The target is the Rho-binding antiterminator of Alteromonas sp. 5E99-2.

Target sequence: MISCSDYDYIELVCLYKMTVELHFEGFSIIGVAHDTKRNSELLEGIQLIIEDDVQWYPLDTLLAMTAITKNTFFQHLEFSH

Starting antibody Fv, numbered sequentially along each chain: VH: EVQLVESGGGLVQPGGSLRLSCAASEFTYSNYLDSWVRQAPGKGLEWVSVITQGGSTDYADSVKGRFTISRDSSKNTLYLQMNSLRAEDTAVYYCARDDLQTDFIYWGQGTLVTVSS VL: DIQMTQPPSPLFASVGDRVTITCRASQSIFIFLAWYQQKPGKAPKLLIYKASTLESGVPSRFSGSGSETEFTLTISSLQPDDFATYYCQQAFTFVWTFGQGTKVEIK

Here is the predicted structure of the unmutated complex.
Amino acid sequence: MISCSDYDYIELVCLYKMTVELHFEGFSIIGVAHDTKRNSELLEGIQLIIEDDVQWYPLDTLLAMTAITKNTFFQHLEFSH
Amino acid sequence: EVQLVESGGGLVQPGGSLRLSCAASEFTYSNYLDSWVRQAPGKGLEWVSVITQGGSTDYADSVKGRFTISRDSSKNTLYLQMNSLRAEDTAVYYCARDDLQTDFIYWGQGTLVTVSS
Amino acid sequence: DIQMTQPPSPLFASVGDRVTITCRASQSIFIFLAWYQQKPGKAPKLLIYKASTLESGVPSRFSGSGSETEFTLTISSLQPDDFATYYCQQAFTFVWTFGQGTKVEIK
């Protein structure tokens, strides 16, 4: 489970509908941050919009996030778990 | 300083295919975005496609489904595979790099693609 | 997509003139606007990013201003090397879009 301070950035990108790149072990994905949601196993995740489809990605394995939408809050974050 | 050099342009018939290359002079340790940007003769600049350092890709609607951007990291080379070419794809194609601190700061010299019967 | 609008080409000017080129965005891009210079047969060259920050090596006669939807590139005293086409580009968010360009030609 990511820290509360790291979760604030996840909520930030969703609030502003930012395009982000999420980095996981072995892959990365680009999409528009949409919302946070628990899946059917009660795991917390982030929803991205990718080509008009909503995709869900787990936060507990998220390694880093890069801001593709320019902003004044961050450019790149590495998450601690 | 990064130098980018495009190659692979030429004359091709409508419906044909062509693969462009962009050789980069060095690896960058920071995050960056590599794009293809095109310019039709006498016209302005149009973004075409992007690949991130992490390998994520995206495309302009006008080329989606027909063009594929890729990278060979062992050769520091960016590719654009262009299929189902149309006359409106005629342009000089530039590769450009955004270092995420500025905008498109590095550009190649361009390679001309002409789609004509 | 965010539409970027520049005045139509050409803009005629003489060496020594103060030249002003405008750029309008269809929605706010805050300060995330870039200006490029392009000469015939050459690649675009980044002049200004974040609306007003001069790229390294760009002459100080170039300046940028504006925010939100209205932006201006100014050349304080036009030099012979400055006859070129100038493009604005929104660098705020994907999908990247450019203005149609403003060509500065000798009067």
């Amino acid at each position: 489970m990511i820290s509360c301070s790291d979760y604030d950035y996840i909520e930030l990108v969703c609030l502003y509908k930012m395009t982000v790149e999420l980095h996981f072990e072995g892959f990365s994905i680009i999409g528009v941050a949409h919302d946070t949601k628990r899946n059917s196993e009660l795991l917390e995740g982030i929803q991205l919009i990718i080509e008009d489809d909503v995709q869900w990605y787990p936060l507990d394995t998220l390694l880093a996030m890069t801001a593709i939408t320019k902003n004044t809050f961050f450019q790149h974050l590495e998450f601690s778990h | 300083e990064v130098q980018l050099v495009e190659s692979g342009g030429g004359l091709v018939q409508p419906g044909g295919s062509l693969r462009l290359s962009c050789a980069a002079s060095e690896f960058t340790y920071s995050n960056y975005l590599d794009s293809w940007v095109r310019q039709a003769p006498g016209k302005g600049l149009e973004w075409v496609s992007v690949i991130t350092q992490g390998g994520s890709t995206d495309y302009a609607d006008s080329v989606k489904g027909r063009f594929t951007i890729s990278r060979d990291s062992s050769k520091n080379t960016l590719y654009l595979q262009m299929n189902s070419l149309r006359a409106e794809d005629t342009a000089v194609y530039y590769c450009a790099r955004d270092d995420l601190q500025t905008d498109f700061i590095y550009w190649g010299q361009g390679t001309l693609v002409t789609v004509s019967s | 997509d965010i539409q970027m609008t520049q005045p139509p080409s050409p803009l005629f000017a003489s060496v020594g003139d103060r030249v002003t080129i405008t750029c309008r965005a269809s929605q706010s891009i805050f300060i995330f606007l870039a200006w490029y210079q392009q000469k015939p047969g050459k690649a675009p060259k980044l002049l200004i990013y974040k609306a007003s920050t001069l790229e390294s090596g760009v002459p100080s006669r170039f300046s940028g201003s504006g925010s939100e939807t209205e932006f201006t590139l100014t050349i304080s005293s036009l030099q012979p090397d400055d006859f070129a086409t100038y493009y604005c580009q929104q660098a705020f968010t994907f999908v990247w879009t450019f203005g149609q360009g403003t060509k500065v030609e000798i009067k």

All structures and binding outcomes here are computed predictions, not measurements.

## Variant 1

Heavy Asp58 in CDR-H2 lies near the like-charged target Glu51, and light Phe32 in CDR-L1 rests against target Lys70 and Asn71. Briefly: what do heavy Asp58 to Gln and light Phe32 to Trp do to binding?

Prediction: They improve it, and both pass into the new incumbent. Heavy Gln58 meets target Ile30, while light Trp32 keeps the same partners. Relief of charge repulsion and a broader ring could each help, but their effects cannot be separated.

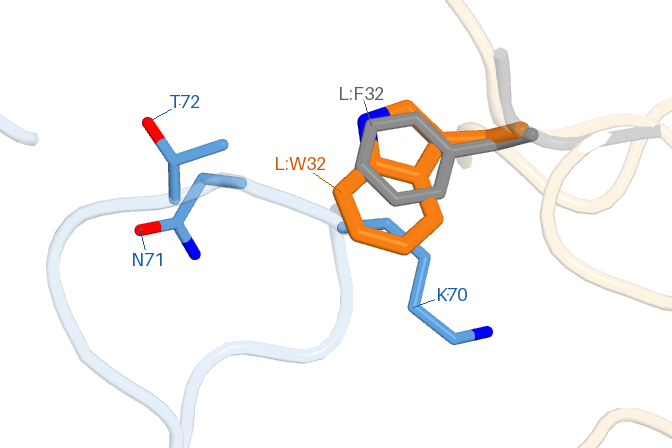
Light Phe32 to Trp beside target Lys70, Asn71 and Thr72, with the old side chain gray, the new one orange and the target blue. These views use one predicted model apiece and draw its polar contacts as dashes; the description keeps to bonds found in a majority of the models.

## Variant 2

Heavy Leu100 in CDR-H3 makes a backbone hydrogen bond to target Gln75. Suppose heavy Leu100 to Ile were present. Would this be a poorer binder?

Prediction: Yes, a far poorer one, with no reliable pose. Isoleucine branches closer to the backbone and may fit this loop less comfortably.

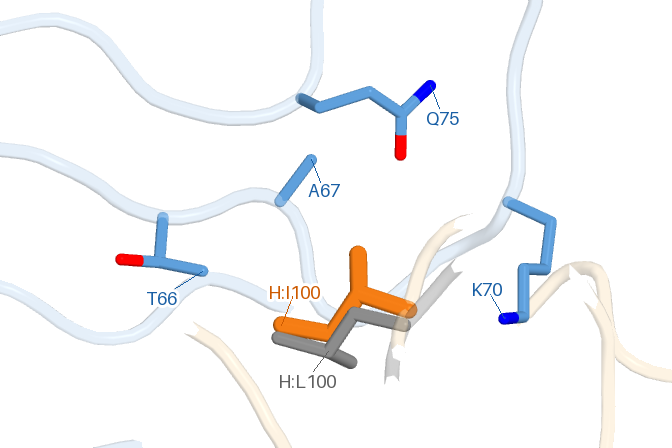
Heavy Leu100 to Ile near target Thr66, Ala67, Lys70 and Gln75.

## Variant 3

Heavy Ser56 in CDR-H2 hydrogen-bonds to target Glu21, Ser28 and the Ile29 backbone, and touches Ile30. Light Phe92 in CDR-L3 lies against target Thr69 and pairs backbones with Lys70. If we swap in heavy Ser56 to Arg and light Phe92 to Tyr, does the binder hold on any differently?

Prediction: Yes, it loses much of its hold and cannot be placed with confidence. Arginine may crowd the serine's site, though the tyrosine hydroxyl could also interfere.

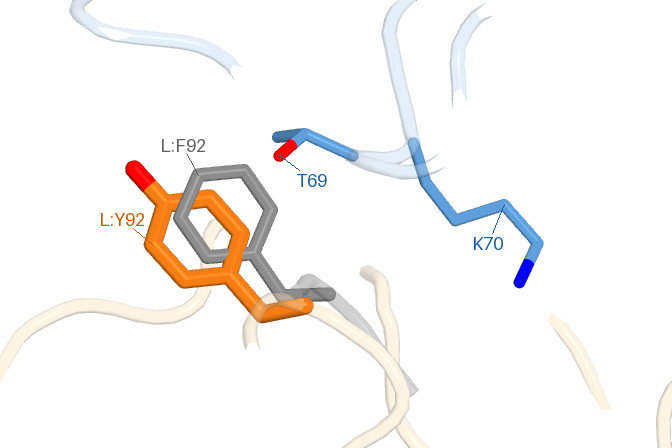
Light Phe92 to Tyr, overlaid on the earlier pose, with target Thr69 and Lys70.

## Variant 4

Heavy Gly54 in CDR-H2 offers a backbone hydrogen bond to target Ser28. Briefly: heavy Gly54 to Tyr and binding?

Prediction: It improves, and this variant becomes the incumbent. The ring settles against target Glu21, His23 and His76, and heavy Ser56 now also presses against that glutamate. Tyrosine probably helps by covering strand surface that glycine leaves bare.

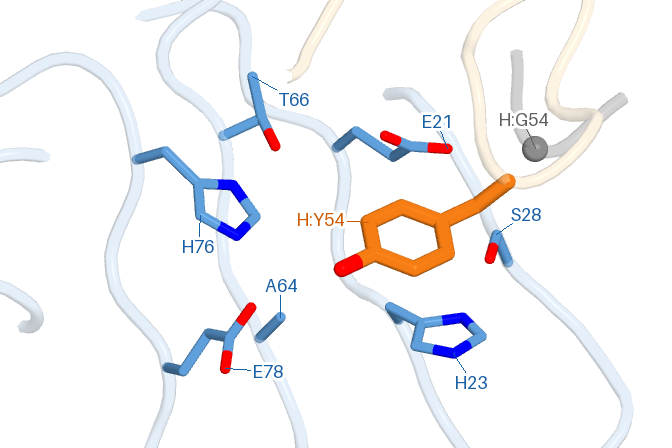
Heavy Gly54 to Tyr among target Glu21, His23, Ser28 and His76.

## Variant 5

Heavy Gly55 in CDR-H2 has no lasting target contact, while the heavy Leu100 backbone bonds to target Gln75. Suppose heavy Gly55 to Ser and heavy Leu100 to Ile were present. Would binding be poorer?

Prediction: Yes, poorer. Heavy Ser55 stays unengaged, heavy Ile100 touches target Gln75, and heavy Gln58 gains a hydrogen bond to the target Ile30 backbone. However, heavy Asn31 and Tyr54 leave target His76, and heavy Gln101 loses its bond to target Gln75. These losses seem to outweigh the gains.

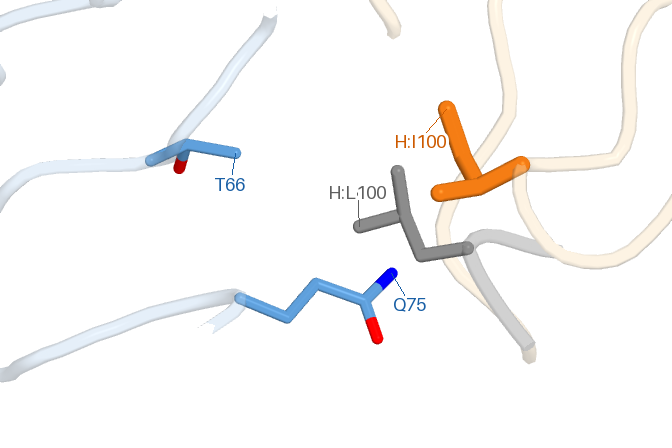
Heavy Leu100 to Ile beside target Thr66 and Gln75.

## Variant 6

Heavy Asn31 in CDR-H1 touches target His76, and light Thr93 in CDR-L3 sits against target Thr69 and hydrogen-bonds to it. If we swap in heavy Asn31 to Asp and light Thr93 to Ala, does the grip change?

Prediction: Yes, it weakens greatly, and no dependable pose emerges. The missing hydroxyl, the added negative charge or both could be responsible.

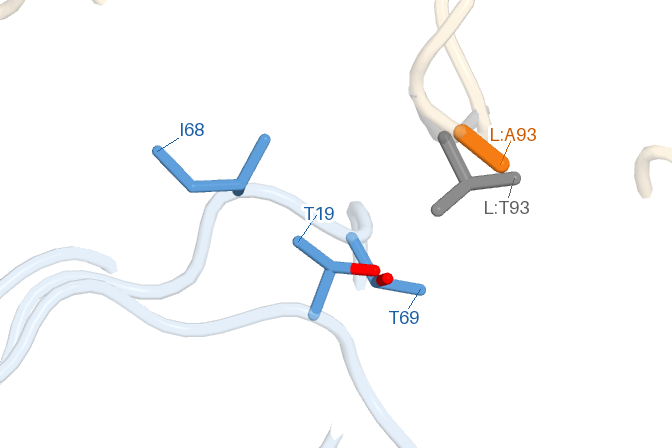
Light Thr93 to Ala, overlaid on the earlier pose, with target Thr19, Ile68 and Thr69.

## Variant 7

Heavy Gly55 has no steady partner on the target. Briefly: heavy Gly55 to Lys and binding?

Prediction: It is impaired. Lysine finds no partner either, and heavy Asn31 and Tyr54 again lose target His76. Since that loss also accompanies serine here, glycine may permit a turn that positions its neighbours.

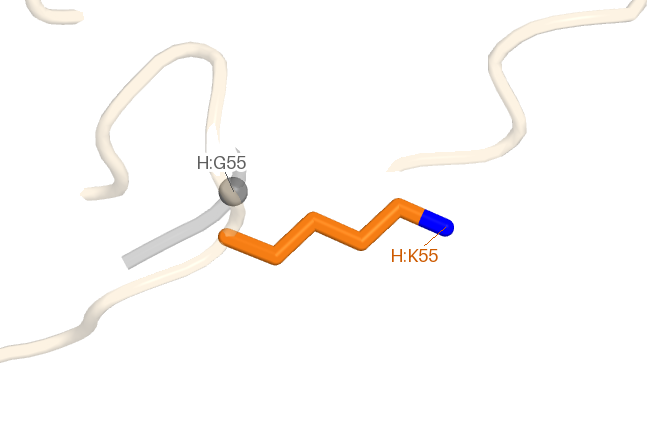
Heavy Gly55 to Lys, with no target residue close enough to draw.

## Variant 8

Heavy Tyr54 covers target Glu21, His23 and His76. Heavy Ser56 nestles among target Glu21, Ser28 and Ile30, hydrogen-bonding to Glu21 and the Ile29 backbone. Suppose heavy Tyr54 to His and heavy Ser56 to Asn were present. Would this be a poorer binder?

Prediction: Yes, a much poorer one. Both new residues hydrogen-bond to target Glu21, and the asparagine also bonds to target Ser28. Yet the histidine misses target His76, and the bond to target Ile29 disappears. Extra polar contacts apparently cannot make up for an altered fit.

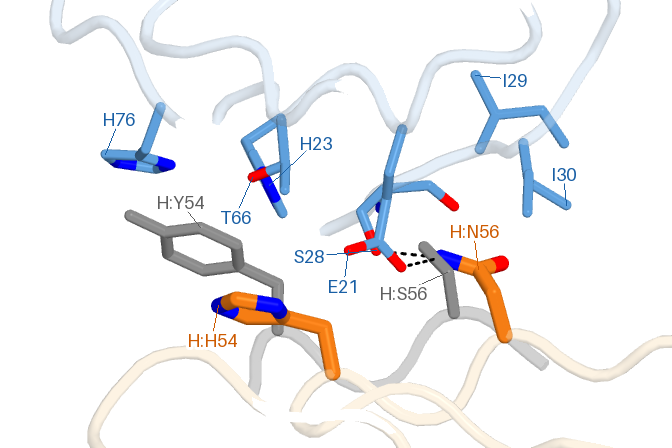
Heavy Tyr54 to His and Ser56 to Asn with target Glu21, His23, Ser28, Ile29, Ile30 and His76.

## Variant 9

Heavy Tyr54 lies across target Glu21, His23 and His76, while light Phe92 engages target Thr69 and Lys70. If we swap in heavy Tyr54 to Leu and light Phe92 to Tyr, does the binder hold on differently?

Prediction: Yes, far less well, with no trustworthy pose. Leucine lacks the flat ring that may suit the histidines, but light Tyr92, shared with variant 3, is also suspect.

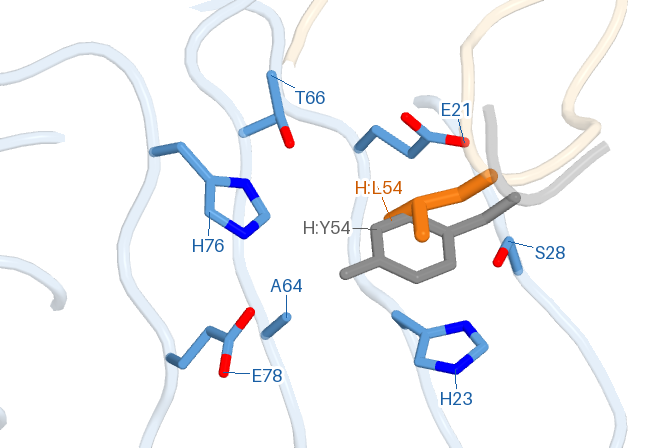
Heavy Tyr54 to Leu near target Glu21, His23, Ser28 and His76.

## Variant 10

Heavy Asp103 in CDR-H3 forms a salt bridge with target Lys70, and heavy Tyr54 covers the target's histidine patch. Briefly: what do heavy Tyr54 to Val and heavy Asp103 to Glu do to binding?

Prediction: They impair it severely, leaving the pose uncertain. Valine may be too short to span the patch, while glutamate keeps the charge but could misplace it.

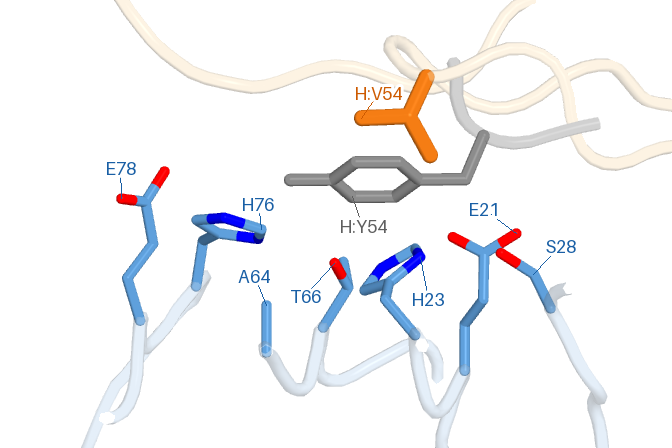
Heavy Tyr54 to Val near target Glu21, His23, Ser28 and His76.

## Variant 11

Heavy Ser56 contacts target Glu21, Ser28, Ile29 and Ile30. Suppose heavy Ser56 to Lys were present. Would binding be poorer?

Prediction: Yes, far poorer. Lysine touches only the two isoleucines, forming no salt bridge with target Glu21, and heavy Gln58 loses target Ile30. The site seems too tight for a long side chain, even one of complementary charge.

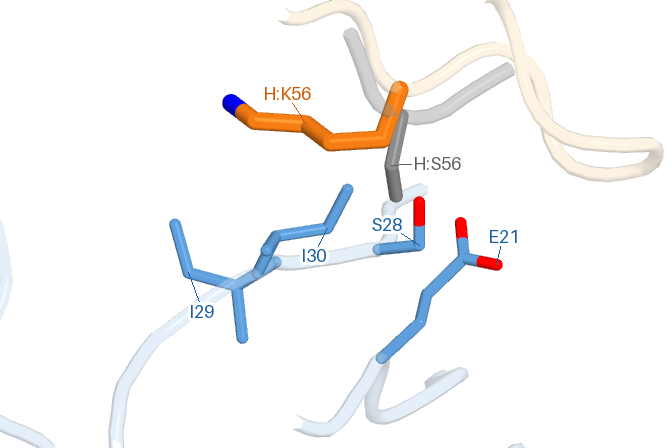
Heavy Ser56 to Lys among target Glu21, Ser28, Ile29 and Ile30.

## Variant 12

Heavy Gln58 leans on target Ile30, and heavy Gln101 in CDR-H3 hydrogen-bonds to target Gln75. If we swap in heavy Gln58 to Pro and heavy Gln101 to Tyr, does the hold change?

Prediction: Yes, it loosens greatly. Both positions keep their partners, but the hydrogen bond is gone. Despite new packing elsewhere, heavy Asp103 loses its salt bridge to target Lys70, and heavy Ser56 its bond to target Ile29. Proline may distort the backbone, or tyrosine may displace CDR-H3.

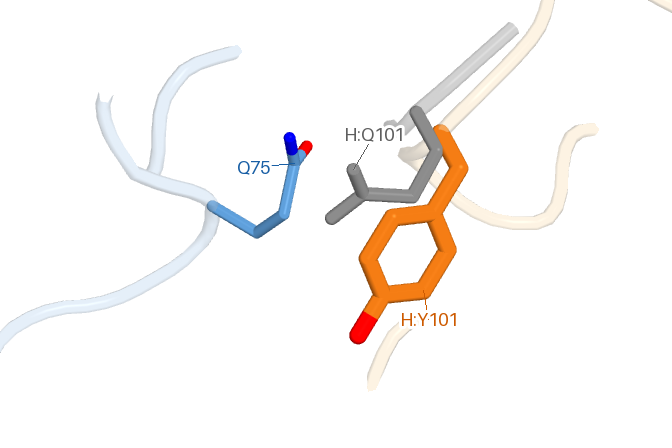
Heavy Gln101 to Tyr beside target Gln75, with the old binder overlaid on the new pose.

## Variant 13

Heavy Thr57 in CDR-H2 only grazes target Ile30, while light Phe92 rests on target Thr69 and pairs backbones with Lys70. Briefly: what do heavy Thr57 to Ile and light Phe92 to Leu do to binding?

Prediction: They impair it greatly. The pose shifts, heavy Ile57 has no stable contact, and the light Leu92 backbone bonds to target Thr19 and Thr69 instead. Heavy Asn31, Ser56 and Gln101 each lose an interaction. The phenylalanine ring may help set the binder's orientation, though it is not tested alone.

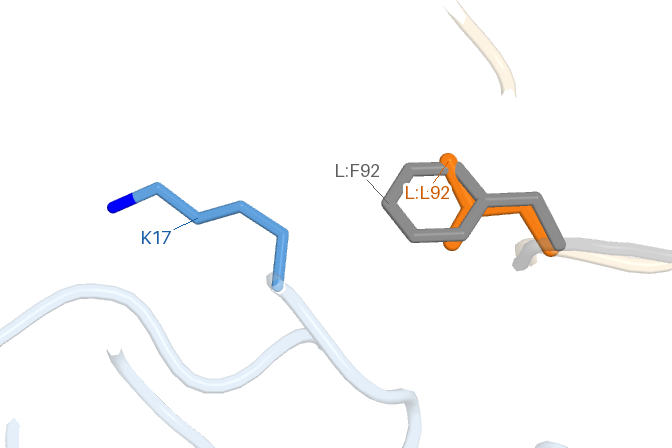
Light Phe92 to Leu near target Lys17, with the old binder overlaid on the new pose.

## Variant 14

Heavy Ser56 hydrogen-bonds to target Glu21 and the Ile29 backbone, and light Phe94 in CDR-L3 just brushes target Ile68. Suppose heavy Ser56 to Ala and light Phe94 to Ser were present. Would this be a poorer binder?

Prediction: No, a better one, and both mutations join the incumbent. Heavy Ala56 tucks against target Glu21, Ser28, Ile29 and Ile30, and heavy Thr52 now reaches target Ile30 too. Light Ser94 only skims target Thr19 and Ile68. A snug fit may matter more than the lost hydrogen bonds, though shedding an underused ring could also help.

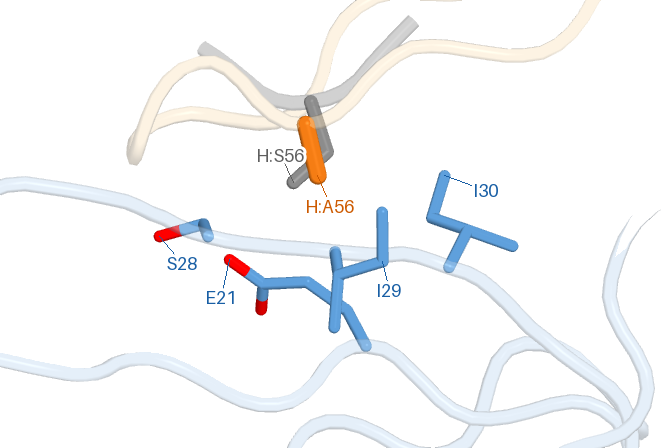
Heavy Ser56 to Ala among target Glu21, Ser28, Ile29 and Ile30.

## Variant 15

Heavy Tyr54 covers target Glu21, His23 and His76 and bonds through its backbone to target Ser28, while heavy Gln58 touches target Ile30. If we swap in heavy Tyr54 to Gly and heavy Gln58 to Tyr, does the binder hold on differently?

Prediction: Yes, far more weakly, with no convincing pose. Glycine presumably gives back the gain of variant 4. Earlier designs dock with that glycine, however, so the bulky heavy Tyr58 may add to the damage.

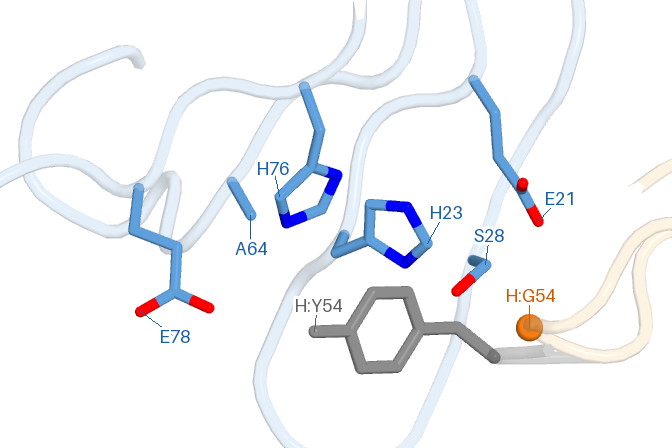
Heavy Tyr54 to Gly near target Glu21, His23, Ser28 and His76.

## Which design comes out best?

Variant 14 is predicted to bind far better than the start, with a confidently modelled interface. It carries heavy Gly54 to Tyr, Ser56 to Ala and Asp58 to Gln, plus light Phe32 to Trp and Phe94 to Ser.

Final sequence: VH: EVQLVESGGGLVQPGGSLRLSCAASEFTYSNYLDSWVRQAPGKGLEWVSVITQYGATQYADSVKGRFTISRDSSKNTLYLQMNSLRAEDTAVYYCARDDLQTDFIYWGQGTLVTVSS VL: DIQMTQPPSPLFASVGDRVTITCRASQSIFIWLAWYQQKPGKAPKLLIYKASTLESGVPSRFSGSGSETEFTLTISSLQPDDFATYYCQQAFTSVWTFGQGTKVEIK

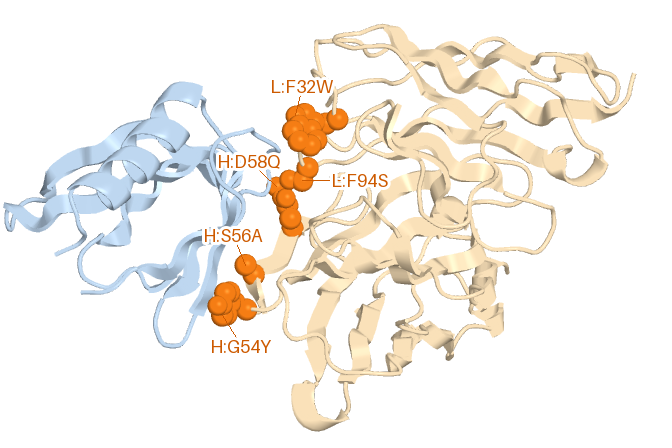
The final complex, with the target pale blue, the binder pale orange and the side chains that differ from the start as orange spheres.

## What does this target want from a binder?

Against the target's strands, the predictions favor tyrosine at heavy 54, the only gain traced to a single mutation. They also favor glycine at heavy 55, a small side chain at heavy 56 and probably neutral glutamine at heavy 58. Nearby, heavy Thr52 hydrogen-bonds to target Glu21, and heavy Asn31 touches target His76.

Along the target's loops, the favored design places hydrophobic heavy Leu33 and light Trp96 on target Ile68, and light Phe92 and Thr93 on target Thr69. Aromatic light Trp32 and acidic heavy Asp103 meet target Lys70, while heavy Leu100 and Gln101 hydrogen-bond to target Gln75.

The predictions argue directly against lysine at heavy 55 or 56 and isoleucine at heavy 100. Replacing heavy Tyr54 or light Phe92 also looks costly, though that evidence comes from paired mutations.